A phenylalanine sits on a helix of our target, with isoleucine, methionine and leucine side chains nearby. The target is an HPr family phosphocarrier protein from Bacillota, and the binder is a nanobody. Every structure and every effect on binding here is inferred by computation, not seen in an experiment.

The target sequence is: MTKKMQLARIEDVKAFVRFAMTRDYDMELSSGRYVVDAKSIMGIFSLDLTRPMVLTAHCDADAELDAAVAPYLYTEE

The starting nanobody is: EVQLQESGGGLVQAGGSLRLSCAASGRTSSILAVGWFRQAPGKEREFVAEILWSRGSTYYADSVKGRFTISRDNAKNTVYLQMNSLKPEDTAVYYCAAMTYEDLLWDYWGQGTQVTVSS

A model of the two together, with the target as the first chain:
């Protein structure tokens, strides 16, 4: 599944990675040509946080994931 | 192990501008981010702006967005806060702080520089 989101603040990155570390399935964050492990806080800090990114979660439905990403969901006009 | 020194504070009339500098020294290779905070008399310290060392990503408190710009000089280990359209409510002691990769907390602080905006 995929979600468009933005982790604009350092504290957002910290909170999201804390959640991501609780999941057994793989997750990636991509921004432009860059793809990083969503469980790697150092990887995420290498991305441009001023831009939206795409979360790819290799899972079936997960209501806890939906709740955890909700504050960061990015919607274009 | 990281030392920070602010400069550039002073007295300015409302609508004016100031540029603060934060010079970092010591173990600067460990810095993840530098931020600016401020504390007005009788109030708690509040976040103003932050900049990441890697790609230069910035984030601003709503109260200063559009008026303040955080930036860094790649060659000098120095972070700037350009403050435009200053208001009396911006009066505070301004602190820079550094976050390192080791614990991702704002562990290192400068001594502060006073900014006073007169009406």
């Amino acid at each position: 599944m995929t979600k468009k989101m933005q982790l604009a603040r350092i504290e957002d990155v910290k909170a999201f990675v804390r959640f991501a570390m609780t999941r057994d399935y793989d997750m990636e964050l991509s921004s432009g040509r860059y793809v990083v492990d969503a469980k790697s806080i150092m990887g995420i800090f290498s991305l441009d946080l001023t831009r939206p990114m795409v979360l790819t979660a290799h899972c079936d439905a997960d209501a806890e994931l939906d709740a955890a990403v909700a504050p960061y969901l990015y919607t274009e006009e | 192990e990281v030392q920070l020194q602010e400069s550039g504070g002073g007295l300015v009339q409302a609508g004016g501008s100031l540029r603060l500098s934060c010079a970092a020294s010591g173990r600067t290779s460990s810095i993840l981010a530098v931020g600016w905070f401020r504390q007005a008399p009788g109030k708690e310290r509040e976040f103003v702006a932050e900049i990441l060392w890697s790609r230069g990503s910035t984030y601003y408190a709503d109260s200063v967005k559009g008026r303040f710009t955080i930036s860094r000089d790649n060659a000098k280990n120095t972070v700037y806060l350009q403050m435009n359209s200053l208001k009396p409510e911006d009066t505070a002691v301004y602190y820079c702080a550094a976050m390192t990769y080791e614990d991702l907390l704002w562990d290192y602080w400068g001594q502060g520089t006073q900014v006073t905006v007169s009406s």

Numbering runs sequentially along each chain, with no antibody scheme. That phenylalanine is Phe45, and at the start it meets the binder's Leu32 in CDR1 and Leu52 in CDR2. Other CDR2 residues hydrogen-bond to the target's backbone, while CDR3 reaches the target's Ile10, Lys14, Ile41 and Met42. Each design alters the current lead, initially this nanobody, and substitutions always refer to the binder.

We begin with L32M+Y59W, which underperforms badly in silico. Leu32 rested against the target's Phe45, and Tyr59 in CDR2 against its Ala8 and Arg9. With a longer chain at one position and a larger ring at the other, no reliable complex emerges, and either could be responsible.

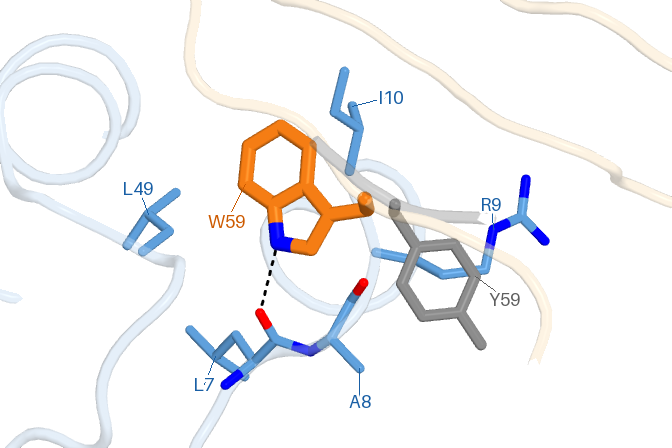
Y59W near the target's Ala8, Arg9 and Ile10, with the old side chain gray, the new one orange and target residues blue. The close-ups each come from a single predicted structure, whose polar contacts are dashed; only those that persist from model to model count as bonds in the text.

L52F also falls far behind in silico. Leu52 nestles among the target's Ile10, Phe45 and Leu49, and with phenylalanine the binder finds no dependable placement. The chemistry is still hydrophobic, so the ring is probably too bulky.

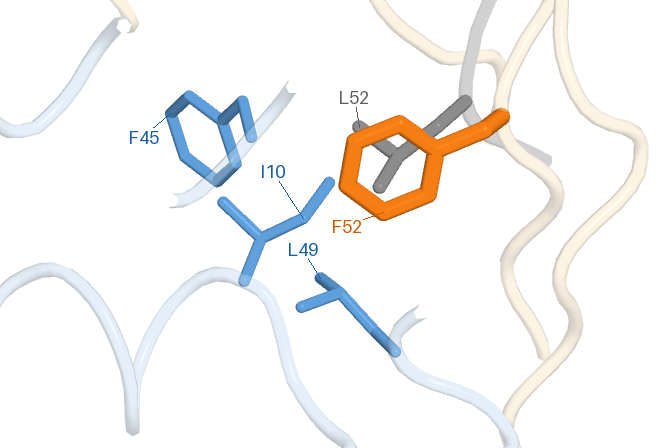
L52F beside the target's Ile10, Phe45 and Leu49.

T58F+Y59M, in CDR2, underperforms the current lead in silico. Phe58 leans on the target's Thr50, which threonine only grazed, and Met59 still covers Ala8 and Arg9. The binder's Phe47 also reaches Arg9, and its Glu50 forms a salt bridge there. However, Leu52 and Ser57 lose their packing with the target's Leu49, and Ser54 its hydrogen bond to the Phe45 backbone. The gains may come at the cost of how CDR2 sits.

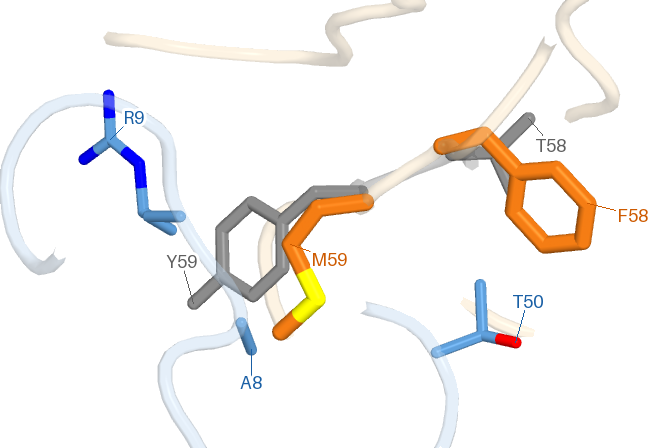
T58F+Y59M with the target's Ala8, Arg9 and Thr50.

With L32N, the design underperforms by a wide margin in silico. Leucine's contact with the target's Phe45 gives way to no credible binding mode. Asparagine is similar in size but polar, which suggests that this spot needs a hydrocarbon.

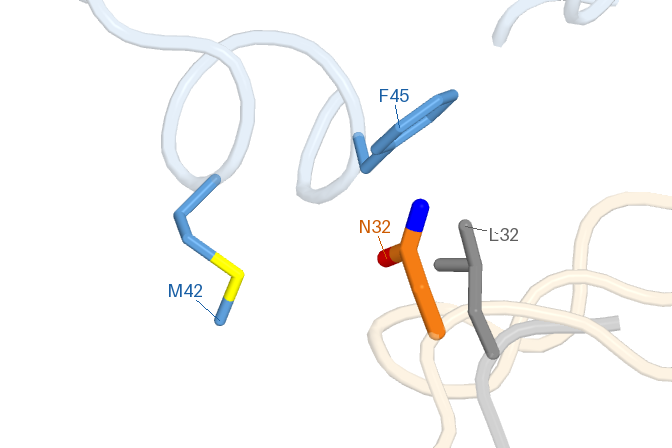
L32N near the target's Met42 and Phe45.

Next comes S54F+S57K, which does far worse in silico. These CDR2 serines hydrogen-bond to the target's backbone, Ser54 at Phe45 and Ser57 at Leu49. Both replacements are bigger and lack the hydroxyl, but with no trustworthy complex we cannot separate their effects.

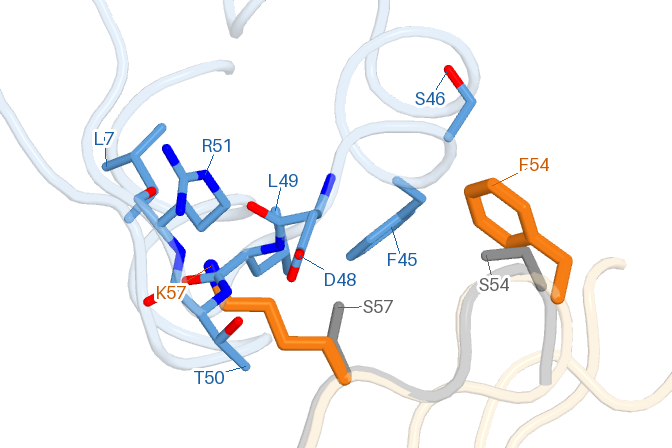
S54F+S57K laid onto the earlier design's pose, near the target's Phe45, Ser46 and Leu49.

M99V, in CDR3, underperforms in silico. Methionine reaches the target's Ile10, whereas valine keeps no consistent contact. It is probably too short to span the gap.

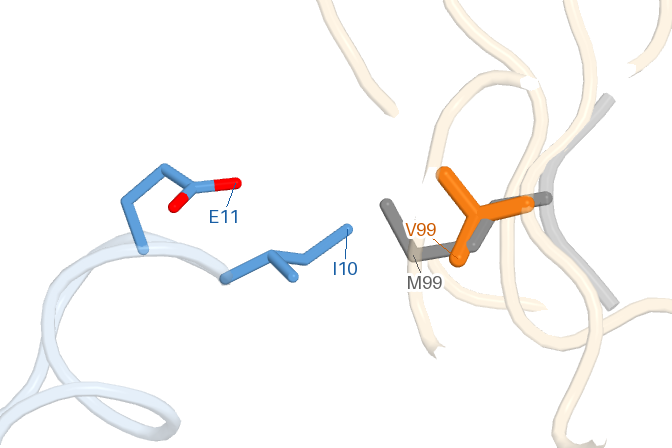
M99V with the target's Ile10 and Glu11.

L32R+E50K trails the current lead heavily in silico. Leu32 met the target's Phe45, while Glu50 in CDR2 lay against Ile10 and hydrogen-bonded to its backbone. The complex can no longer be placed reliably. A charge beside an aromatic ring could be costly here, as could swapping a hydrogen-bond acceptor for a donor.

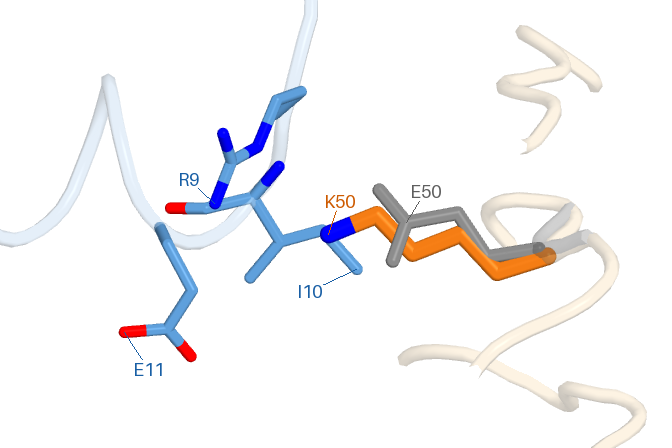
E50K laid onto the earlier design's pose, by the target's Arg9, Ile10 and Glu11.

S54T+S57T underperforms severely in silico. Threonine keeps the hydroxyl, yet both of the serines' bonds to the target's backbone disappear. Thr54 has no stable contact, and Thr57 merely brushes the target's Leu49 and Thr50. An added methyl may upset the geometry at either position.

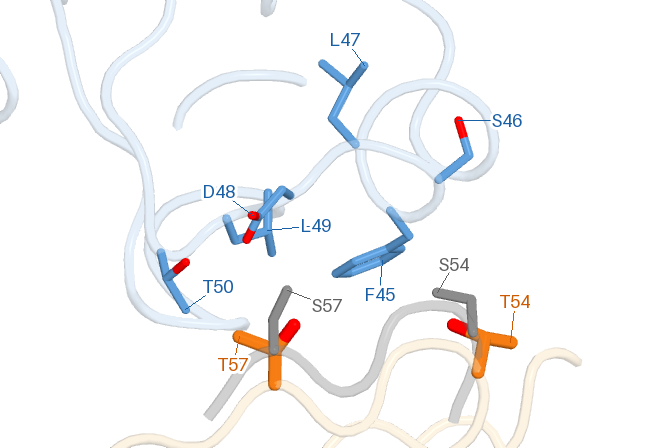
S54T+S57T along the target's stretch from Phe45 to Thr50.

For L52S, the result is a design that underperforms in silico. Where leucine touched the target's Ile10, Phe45 and Leu49, serine only skims Phe45. The binder's Met99 picks up the target's Lys14, but that apparently cannot make up for an underfilled hydrophobic patch.

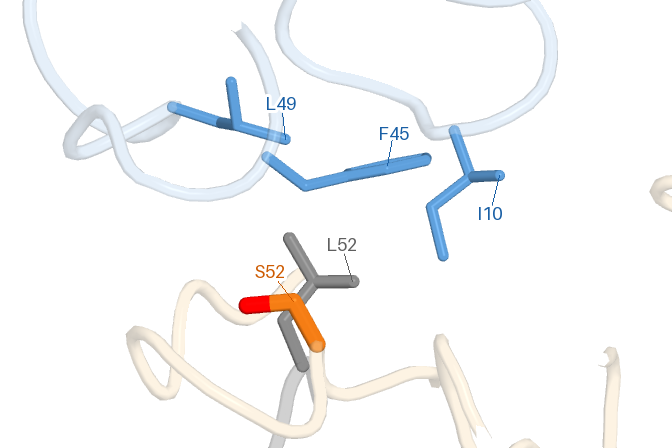
L52S facing the target's Ile10, Phe45 and Leu49.

S57H falls short of the current lead in silico. Histidine still touches the target's Leu49 and adds Thr50, but its hydrogen bond goes to the backbone of Ala8 instead of Leu49. Its neighbours suffer: Leu52 leaves Leu49, Ser54 loses its bond to Phe45, and Arg55 leaves the target's Leu47. The larger side chain seems to displace the loop.

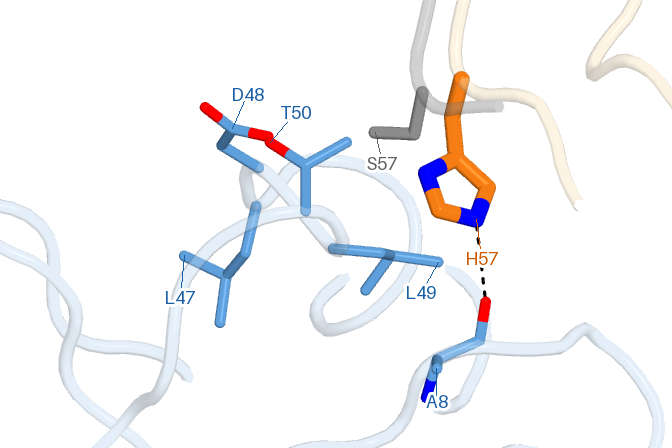
S57H with the target's Ala8, Leu49 and Thr50.

L52I+Y59E underperforms in silico too. Ile52 keeps the target's Ile10, Phe45 and Leu49, Glu59 keeps Ala8 and Arg9, and the binder's Phe47 gains Arg9. These contacts do not explain the drop.

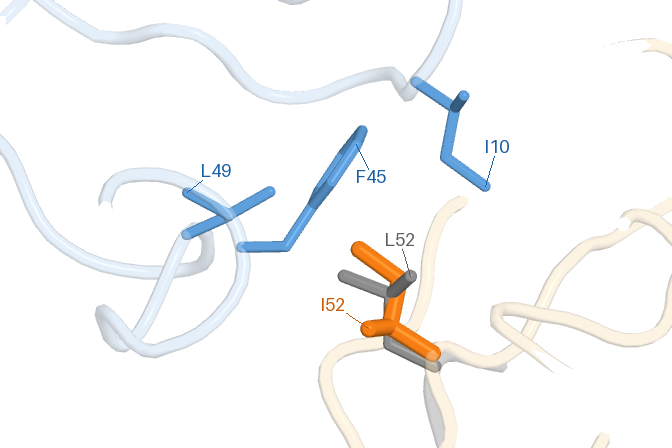
L52I among the target's Ile10, Phe45 and Leu49.

E50P+L105M loses a great deal of ground in silico. Proline cannot supply Glu50's side-chain bond to the target's Ile10 backbone, and it may distort the binder's strand. Leu105, in CDR3, had only a glancing contact with the target's Lys14. No convincing complex forms, and proline is the likelier, though unproven, cause.

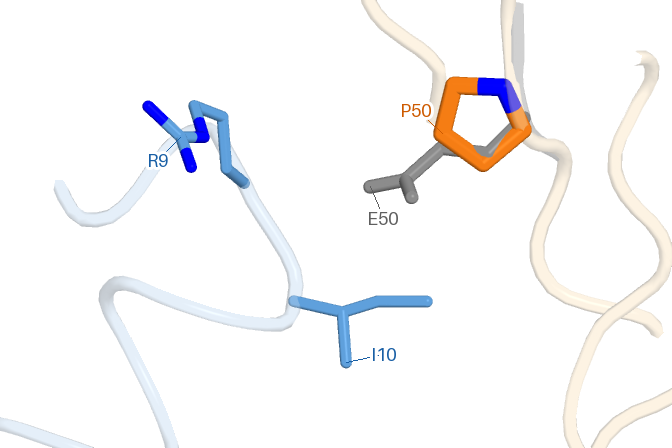
E50P laid onto the earlier design's pose, beside the target's Arg9 and Ile10.

S54M+L104Y outperforms in silico and becomes the current lead. Met54 trades serine's hydrogen bond for packing against the target's Phe45 and Ser46. In CDR3, Tyr104 retains leucine's backbone hydrogen bond to the target's Lys14 and its contacts with Lys14 and Ile41, while extending to Met42 and Phe45. Fuller coverage of this hydrophobic helix plausibly helps, though the two substitutions cannot be credited separately.

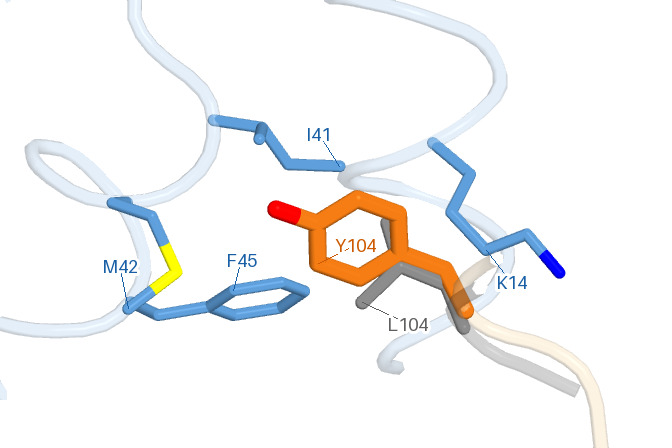
L104Y with the target's Lys14, Ile41, Met42 and Phe45.

Adding M99Y gives a design that underperforms this lead in silico. Tyr99 keeps methionine's contact with the target's Ile10 and adds Lys14 and Phe45, and the binder's Leu32 gains Met42. But Tyr104 loses its packing with Lys14, Met42 and Phe45, so the two tyrosines appear to compete for space.

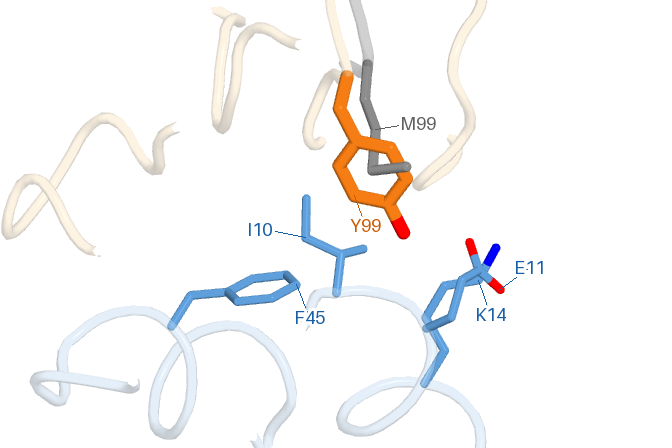
M99Y near the target's Ile10, Lys14 and Phe45.

L32V outperforms the current lead in silico and is carried forward. The side chain's partner on the target shifts from Phe45 to Met42. Valine stays nonpolar, unlike asparagine, and its compact shape may fit better against a helix that Tyr104 also covers.

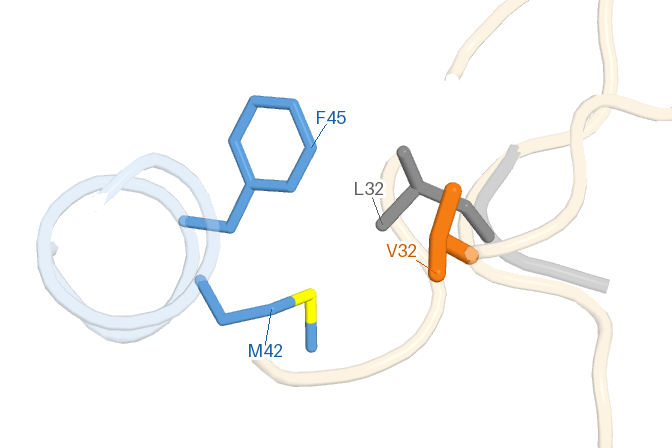
L32V beside the target's Met42 and Phe45.

Y59W, now on its own, underperforms drastically in silico. Tyrosine lay against the target's Ala8 and Arg9, and tryptophan leaves the binder without a reliable position. The larger ring probably does not fit, and it may have been enough to spoil the earlier pairing with L32M.

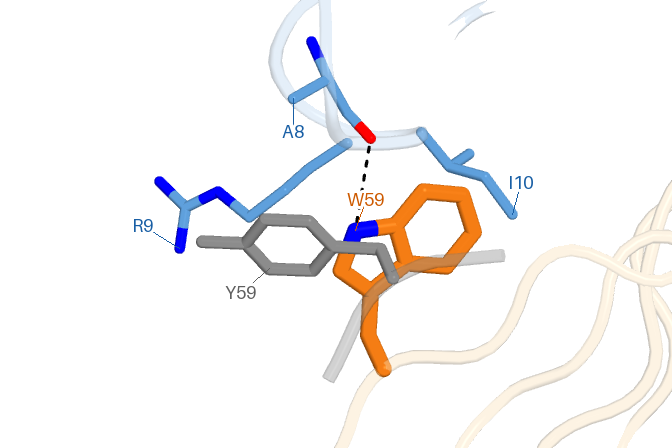
Y59W by the target's Ala8, Arg9 and Ile10.

With L52V+L105E, the design outperforms in silico and takes over as the current lead. Val52 gives up the target's Leu49 but holds Ile10 and Phe45, and the binder's Val32 now reaches Phe45 too. Glu105 turns a faint contact with the target's Lys14 into a salt bridge. That charge pairing is an appealing explanation, but neither substitution is tested alone.

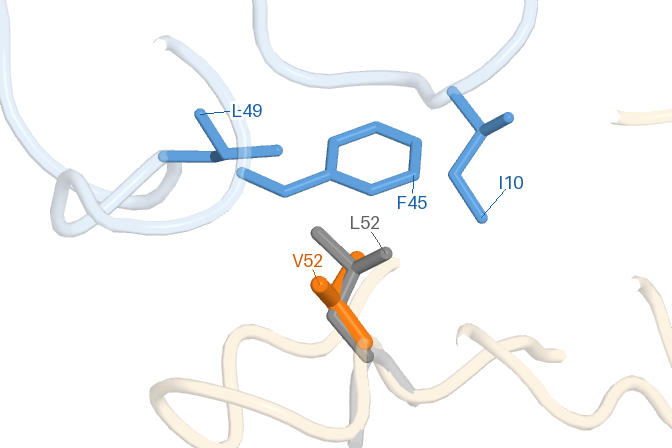
L52V with the target's Ile10, Phe45 and Leu49.

This design, L32V+L52V+S54M+L104Y+L105E, is the best overall. It far outperforms the start in silico, and its interface is predicted with confidence.

Its sequence is: EVQLQESGGGLVQAGGSLRLSCAASGRTSSIVAVGWFRQAPGKEREFVAEIVWMRGSTYYADSVKGRFTISRDNAKNTVYLQMNSLKPEDTAVYYCAAMTYEDYEWDYWGQGTQVTVSS

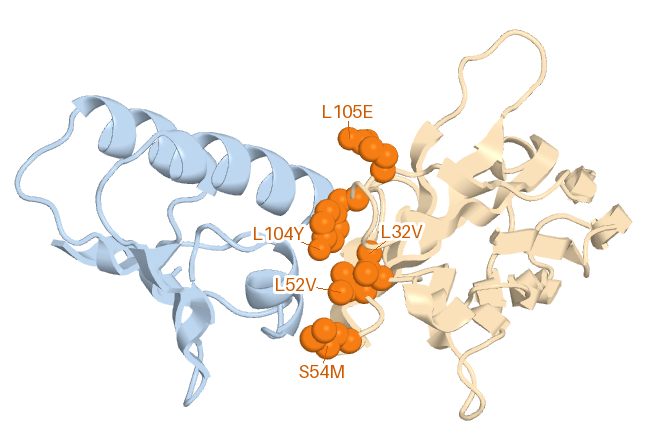
The final complex, with the target pale blue, the binder pale orange and side chains that differ from the start as orange spheres.

So what does this target want? The predictions favor well-fitted hydrophobic coverage of its Ile10, Ile41, Met42 and Phe45. On the binder, that means compact nonpolar side chains at 32 and 52, methionine's reach at 99 and a tyrosine at 104. In the final model, Trp106 also meets Ile10, and Met54 rests against the target's Ser46.

Around that core, they favor keeping the binder's Glu50 and Ser57 for their bonds to the backbone of Ile10 and Leu49, Tyr59 against Ala8 and Arg9, and an acid at 105 facing Lys14. The binder's Arg55, never varied, hydrogen-bonds to the target's Tyr34 and Ser46 backbone. Support for the choices at 50, 54, 104 and 105, and for valine at 52, comes only from paired substitutions.

The predictions argue against polar side chains at 32 or 52, a short one at 99, and extra bulk at 52, 57, 59 or 99. On this surface, a new contact tends to disappoint when it costs the neighbouring residues theirs.